Nanobody variants against a ribonuclease P protein

The surface that this nanobody covers on its target, the ribonuclease P protein component from the Parcubacteria group, consists of several β-strands flanked by helices and loops. It mixes lysines, arginines and serines with nonpolar side chains. The structures and binding outcomes described here are all computed, with no affinity measurement behind them.

Target sequence: MLAKKYRLPVQIALKKRYRSLKSSYFSVKILPGDLEYSRFGVVISKKTAKKAVDRNRLKRIVYDLVGTKKDDISVGDYIISILPPAASLSKEALKTELLKLLT

Starting nanobody: EVQLLESGGGEVQPGGSLRLSCAASGFTIDDADMSWYRQAPGKQREWVSVIDSNGDTHYAESVKGRFTISRDNAKNTLYLQMSSLRAEDTAVYYCAREWIDSPFFLTISWGQGTLVTVKP

Backbone model:
Amino acid sequence: MLAKKYRLPVQIALKKRYRSLKSSYFSVKILPGDLEYSRFGVVISKKTAKKAVDRNRLKRIVYDLVGTKKDDISVGDYIISILPPAASLSKEALKTELLKLLT
Amino acid sequence: EVQLLESGGGEVQPGGSLRLSCAASGFTIDDADMSWYRQAPGKQREWVSVIDSNGDTHYAESVKGRFTISRDNAKNTLYLQMSSLRAEDTAVYYCAREWIDSPFFLTISWGQGTLVTVKP
């Protein structure tokens, strides 16, 4: 579980310039942060998963992965969007695909 | 209301070219991420290309160097120029608008798709 201090308030971050990464499964916006550590926000569409419990499960997997790997990626503020094709991935495939995109 | 209308699909020989268009209404095309996805029969929908609101472009590895995404803000239209087409490019191609609607939601609007068939 990613600690609260590493959670990005996504609405505020959206007003900054960003660069982006994209795959079939994720869209990632990367902003320069003002901190010595990364923050992460995760968003998901109802088009990806209709039930809230399923959306929360997908978000938790992503938060857990980035919490584990935060020291292995560049410091910054990250907005990670979980796209509809990701809903059909297993937990391990989801982690593999996101890590490939971030590294 | 957001509407996306794809056109330009058809049949083409291997090595050929097509230009897909996506006419957008209900929003200004440069205020969102605009993407192309495709779905071959029996396969999952996959991302092809994006032009983000900054104007930066990205491509799936399988289409790099062959496909070019662009937009015309005056016509509110997204384009995909496809060259050096291969049989594996056969799919229904979808235009998509992607934006973060609130701190908790990604919103995606899809068009109905346009079919591209590359003859074997």

Numbering runs sequentially along each chain rather than by an antibody scheme. Initially, the binder's CDR2 loop lies near target Y18, S20 and K22, while CDR3 reaches across target Q11 and V43 to K47. Each mutant is compared with the baseline, the best design up to that point.

With P103D and L106P in CDR3, predicted binding drops. Binder P103 rests against target Q11, whereas the aspartate finds no lasting partner. Proline at 106 keeps the leucine's packing but loses its backbone hydrogen bonds to target I44 and S45, and the pose shifts. Proline has no amide hydrogen to donate, which plausibly matters here, although neither mutation is tested alone.

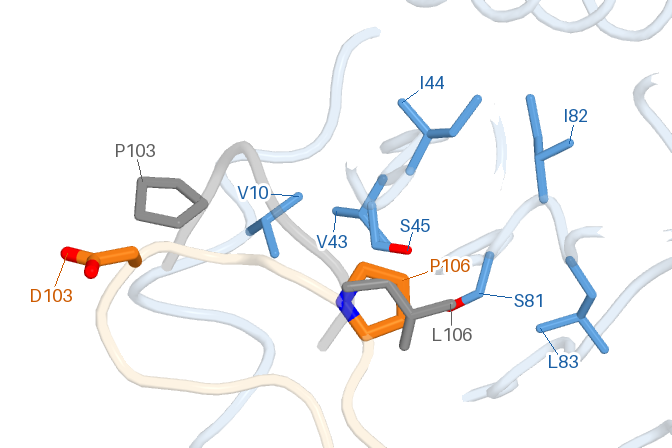
L106P and P103D near target V10, V43, I44 and S45, with old side chains gray, new ones orange and target residues blue. In every panel, a dashed line is a polar contact in that particular model; the description keeps to bonds found in a majority of the models.

The mutant combining H58F in CDR2 with P103D and F105G is predicted to bind far more weakly than the baseline. It cannot be placed reliably on the target, so its contacts are unknown. The original residues hydrogen-bond to target S20 and lie against Q11 and K46, respectively, and removing these supports together may be too much.

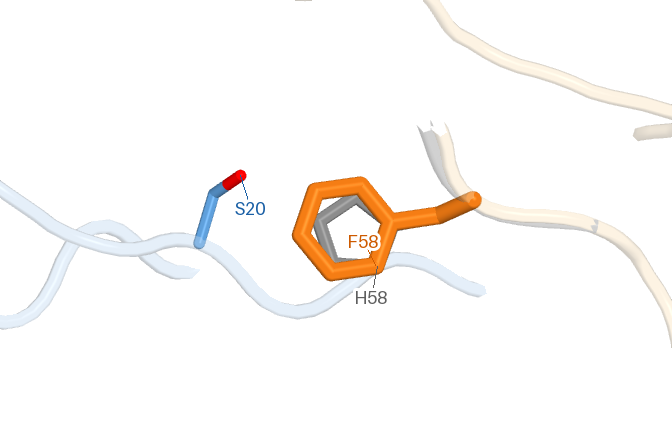
H58F beside target S20, with the mutant laid onto the baseline pose.

S102N in CDR3 can be regarded as neutral for predicted binding. Serine and asparagine both merely graze target Q11, so exchanging one small polar residue for another alters little. The starting design remains the baseline.

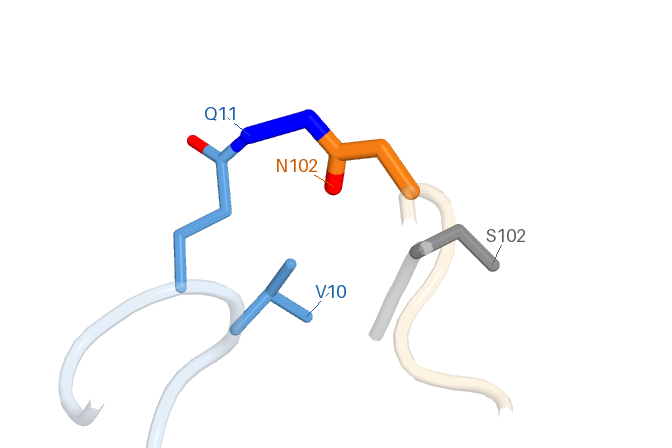
S102N near target V10 and Q11.

W99Y, also in CDR3, pushes predicted binding upward and is carried forward. Neither ring makes a persistent contact with the target, so the contacts do not explain the gain. An effect on the shape of the loop is one possibility.

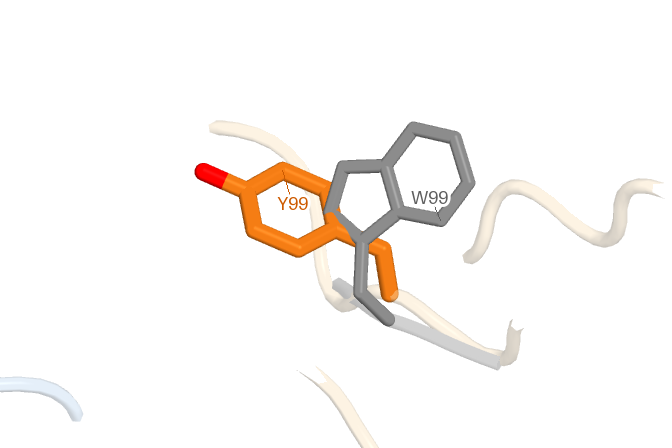
W99Y, with no target residue close enough to be drawn.

Given P103D, F105G and I108D, computed binding falls sharply, and no dependable pose emerges. In the baseline, binder P103 and F105 touch the target only lightly, while I108 sits against target S45, K47 and P84. Aspartate would suit that partly nonpolar site poorly, and glycine may loosen the loop, but their shares cannot be separated.

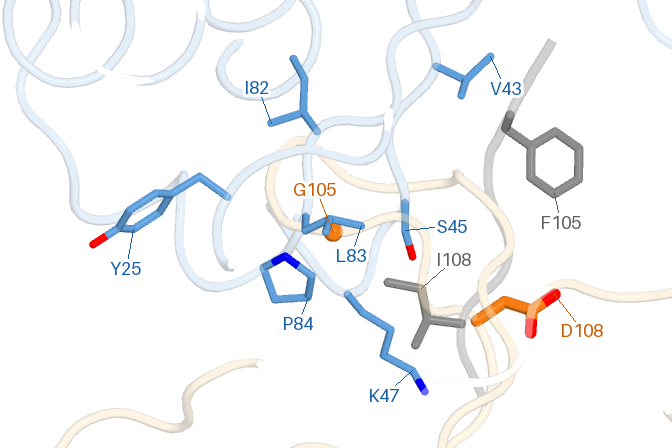
I108D and F105G laid onto the baseline pose, near target V43, S45, K47 and P84.

Against the baseline, the mutant carrying V50Y, S102G and L106V is predicted to bind more tightly, and all three mutations are kept. In CDR2, tyrosine lies against target K22 as valine did, while G102 in CDR3 remains peripheral. Binder V106 retains the backbone pairing with target I44, loses the hydrogen bond to S45 and adds packing on S81. Its β-branched side chain may suit this strand-like segment. Elsewhere, binder D33, Y37 and E98 gain hydrogen bonds while other contacts lapse, and no single mutation can take the credit.

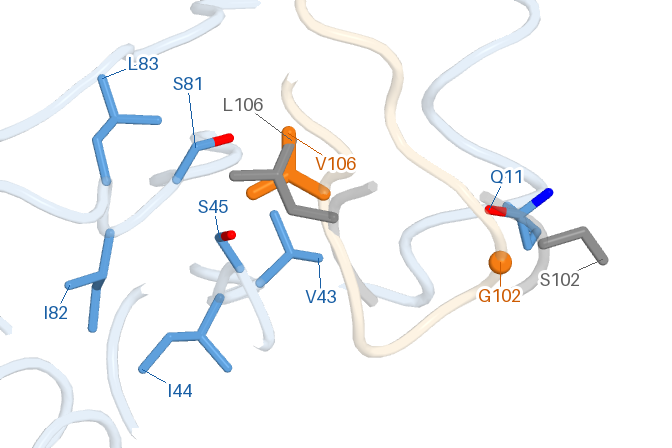
L106V and S102G with target Q11, V43, I44, S45 and S81.

G102S with F104L amounts to a neutral change in predicted binding and is not retained. Binder S102 gains a backbone hydrogen bond to target Q11, without evident benefit. Position 104 pairs with target I44 through its main chain, which leucine supplies just as phenylalanine does.

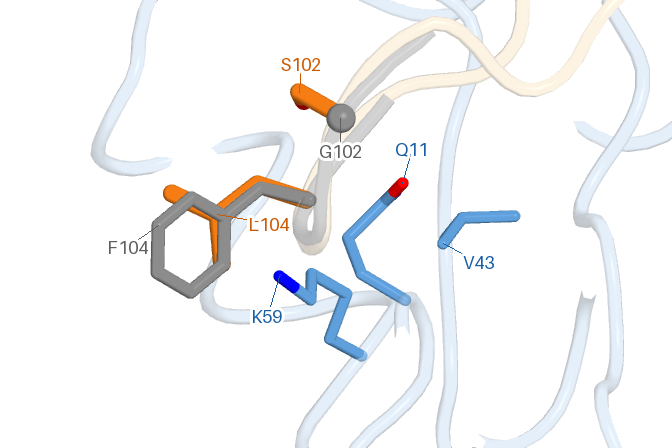
F104L and G102S near target Q11, V43 and K59.

Together, N54Y, H58L and G102Y push predicted binding downward. Binder Y54 trades hydrogen bonds to target R17 and Y18 for packing, L58 likewise replaces a hydrogen bond to S20 with packing on S20 and L21, and Y102 settles against Q11. Binder D52 also loses its bond to target S20, and binder P103 its packing on Q11. The added bulk may not repay these losses.

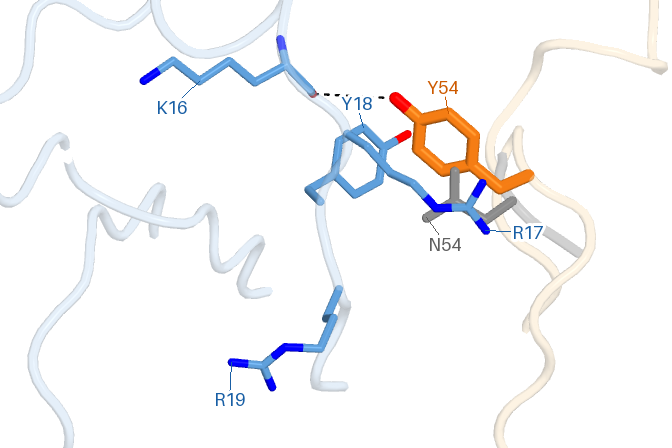
N54Y beside target K16, R17, Y18 and R19.

With S53R and N54Y, predicted binding rises, and this pair joins the baseline. Binder R53 lies against target Y18 in place of the serine's hydrogen bond. Binder Y54 covers target R17 and Y18, this time preserving the hydrogen bond to the Y18 backbone, and binder Y50 now engages target S20. Broader coverage of this loop probably helps, though the preceding mutant shows that N54Y does not guarantee a gain.

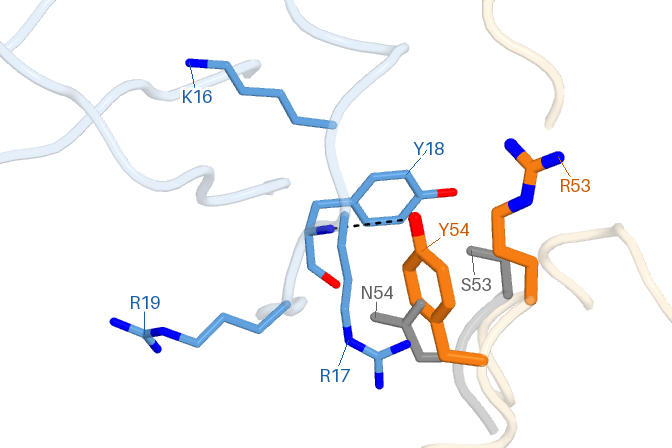
N54Y and S53R beside target K16 to R19.

The D52L and V106L mutant is expected to bind more weakly than the baseline. Binder D52 only brushes target Y18 and S20, whereas leucine presses against R19 and S20, and binder Y50 and H58 each lose an interaction with S20. Binder L106 regains a backbone hydrogen bond to target S45 but gives up V43. Crowding around target S20 is one plausible cause.

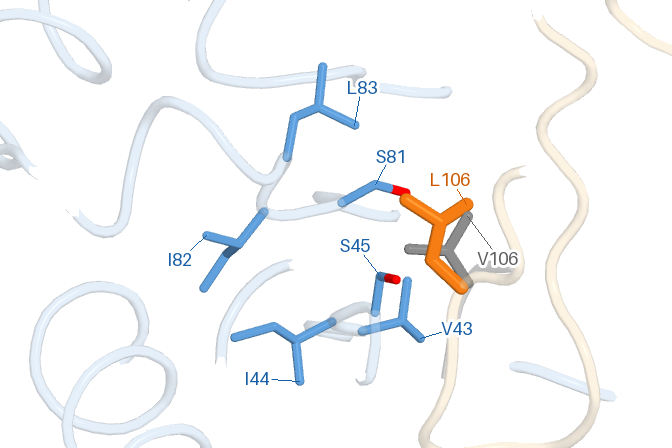
V106L among target V43, I44, S45 and S81.

D52F alone is a downgrade to predicted binding. The ring spreads over target Y18, R19 and S20, yet binder H58 loses its packing on S20, and binder I108 its backbone hydrogen bond to target K47. As with leucine, a larger nonpolar residue here seems to make contacts at the expense of others.

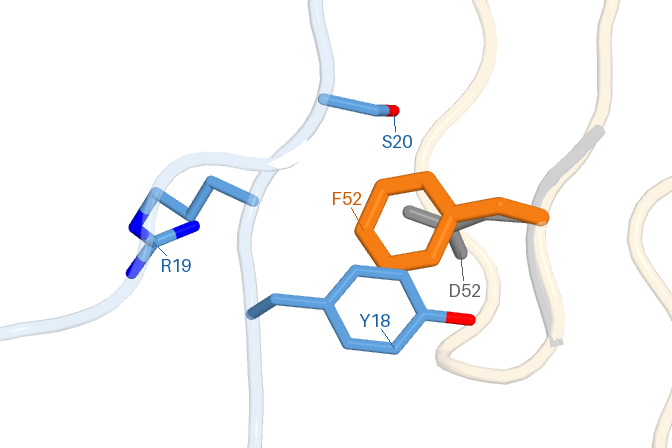
D52F against target Y18, R19 and S20.

Y50E moves predicted binding neither up nor down, and tyrosine stays. Glutamate exchanges the ring's packing and its hydrogen bond to target S20 for a salt bridge with K22. Binder D56 and E98 also gain salt bridges, to target R17 and K29 respectively. On this basic patch, charge pairing appears to compensate for the lost contacts.

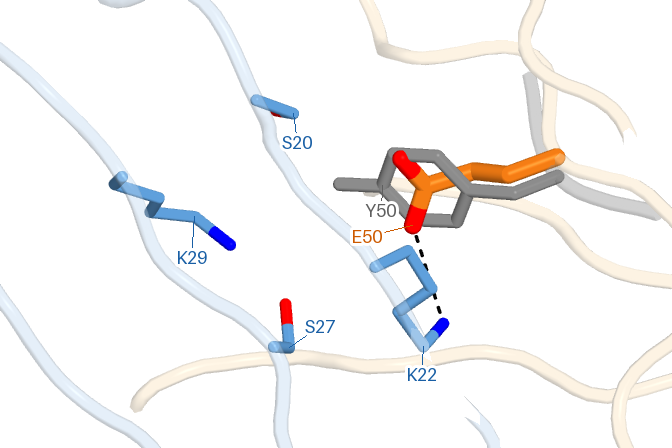
Y50E with target S20, K22, S27 and K29.

Given Y54N and F104L, modelled binding drops. Asparagine keeps the hydrogen bond to the backbone of target Y18 but no longer covers R17 and Y18, while binder L104 still pairs with target I44. Since F104L is tolerated alongside G102S, the loss of the tyrosine is the likelier cause.

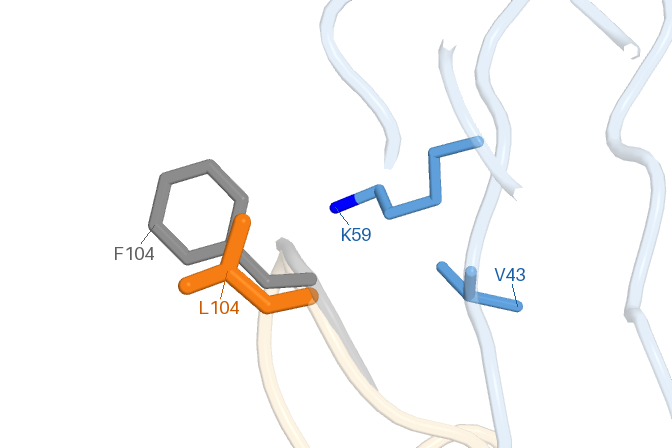
F104L near target V43 and K59.

Relative to the baseline, the G102D and F105N mutant is predicted to bind far more weakly. Binder D102 adds a backbone hydrogen bond to target Q11, but N105 only skims the surface, where phenylalanine lay against target I44, K46 and R55. A ring can cover the aliphatic stems of lysine and arginine as a short amide cannot. That loss may dominate, although a cost from the aspartate is not excluded.

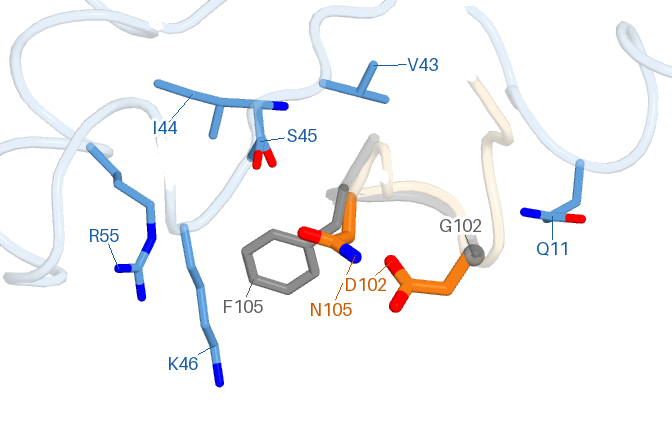
F105N and G102D with target Q11, I44, K46 and R55.

F105M is best read as neutral for predicted binding and is not adopted. Methionine keeps the packing on target K46 and rests on S45 instead of I44 and R55. This suggests that the position needs a sizeable nonpolar side chain, though not necessarily a ring.

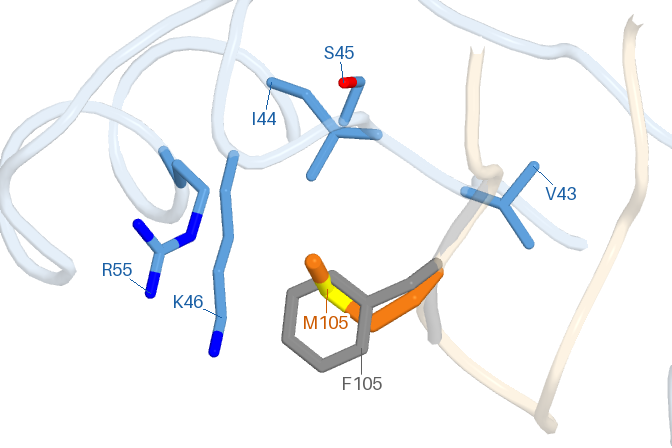
F105M near target I44, S45, K46 and R55.

In combination, Y54N, F104L and V106L push computed binding downward. Binder N54 hydrogen-bonds to target R17 and Y18 without the ring's packing. Binder L104 leaves its backbone pairing with target I44 for V10 and Q11, and binder L106 loses target V43. Framework hydrogen bonds to target K22, S24 and S88 also disappear, so the cost may be spread across the interface.

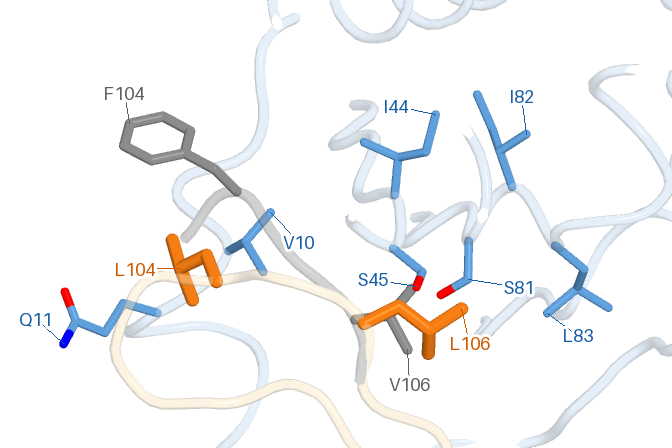
V106L and F104L with target V10, Q11, I44, S45 and S81.

With E98S in CDR3, predicted binding falls. The glutamate forms a salt bridge with target K22 and a hydrogen bond to S27, and the short, uncharged serine sustains neither. Because this mutation stands alone, it argues directly for an acidic side chain that reaches these residues.

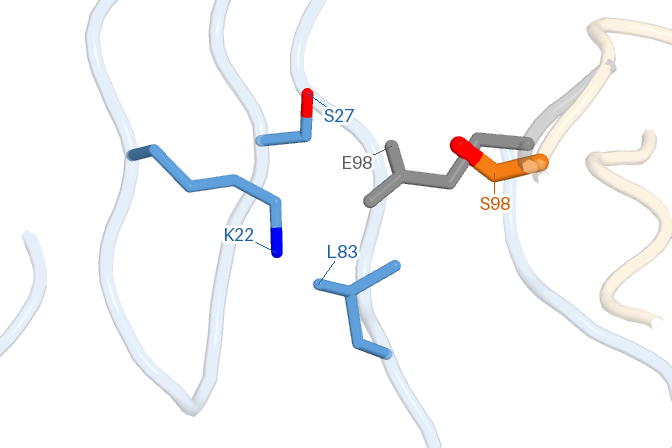
E98S near target K22, S27 and L83.

The Y50R mutant is predicted to bind less tightly than the baseline. Arginine still lies along target K22 and hydrogen-bonds to S27 instead of S20, but it brings positive charge close to target K29, and binder E98 loses its salt bridge with K22 while gaining one with K29. Since glutamate is tolerated at position 50, the sign of the charge is the likely difficulty.

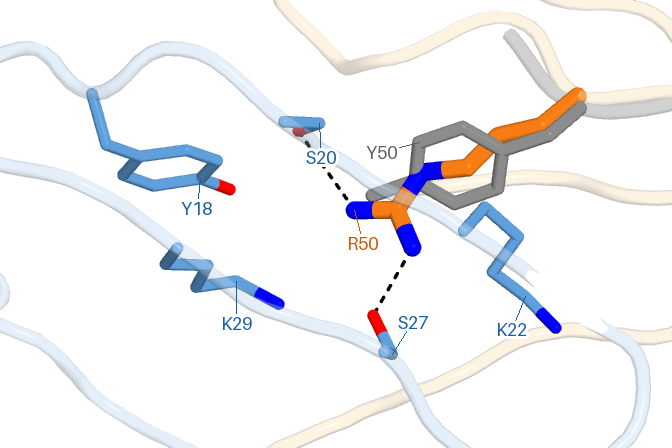
Y50R with target S20, K22, S27 and K29.

F104N counts as neutral for predicted binding, leaving the baseline unchanged. Asparagine preserves the backbone pairing with target I44 and adds a hydrogen bond to K59. The main chain again appears to matter more here than the side chain.

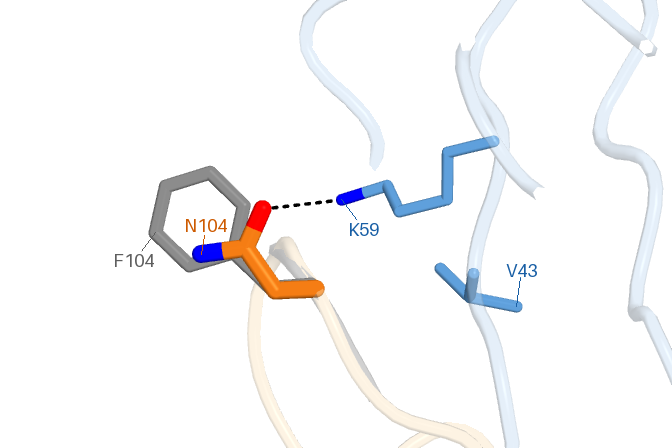
F104N near target V43 and K59.

The best design overall is therefore the one completed by S53R and N54Y, which also carries V50Y, W99Y, S102G and L106V. Its predicted binding is far better than that of the start, and its interface is modelled with confidence.

Final nanobody: EVQLLESGGGEVQPGGSLRLSCAASGFTIDDADMSWYRQAPGKQREWVSYIDRYGDTHYAESVKGRFTISRDNAKNTLYLQMSSLRAEDTAVYYCAREYIDGPFFVTISWGQGTLVTVKP

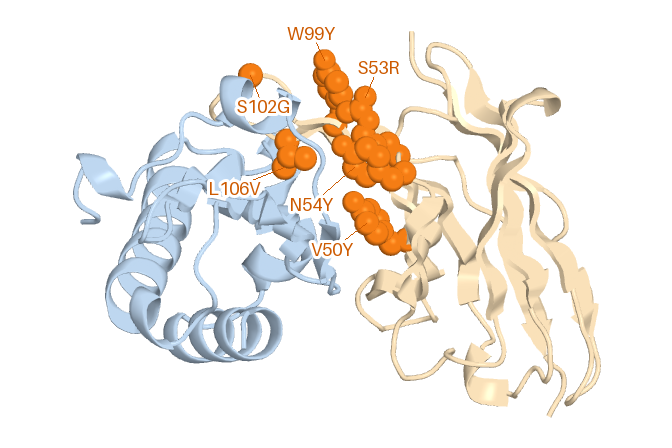
The whole final complex, with the target pale blue, the binder pale orange and side chains that differ from the start as orange spheres.

Against this target, the predictions favor a CDR3 whose backbone pairs with target I44 through binder positions 104 and 106. Position 104 accepts varied side chains, whereas 105 appears to need nonpolar bulk, either phenylalanine or methionine. Valine seems preferable at 106, though it is only tested in combination. Binder I100, P103 and I108 supply further packing, small residues are tolerated at 102, and tyrosine outperforms tryptophan at 99 without a steady target contact.

Around target K22 and K29, the predictions favor glutamate at binder position 98 and tyrosine or glutamate at 50, with binder D33, Y37 and W47 making additional contacts. Over target R17 and Y18, they favor binder R53 and Y54 together. They disfavor arginine at 50, bulky nonpolar residues at 52 and serine at 98. On the less direct evidence of combined mutations, they also weigh against proline at 106, glycine or asparagine at 105, aspartate at 103 or 108, and nonpolar replacements for binder H58.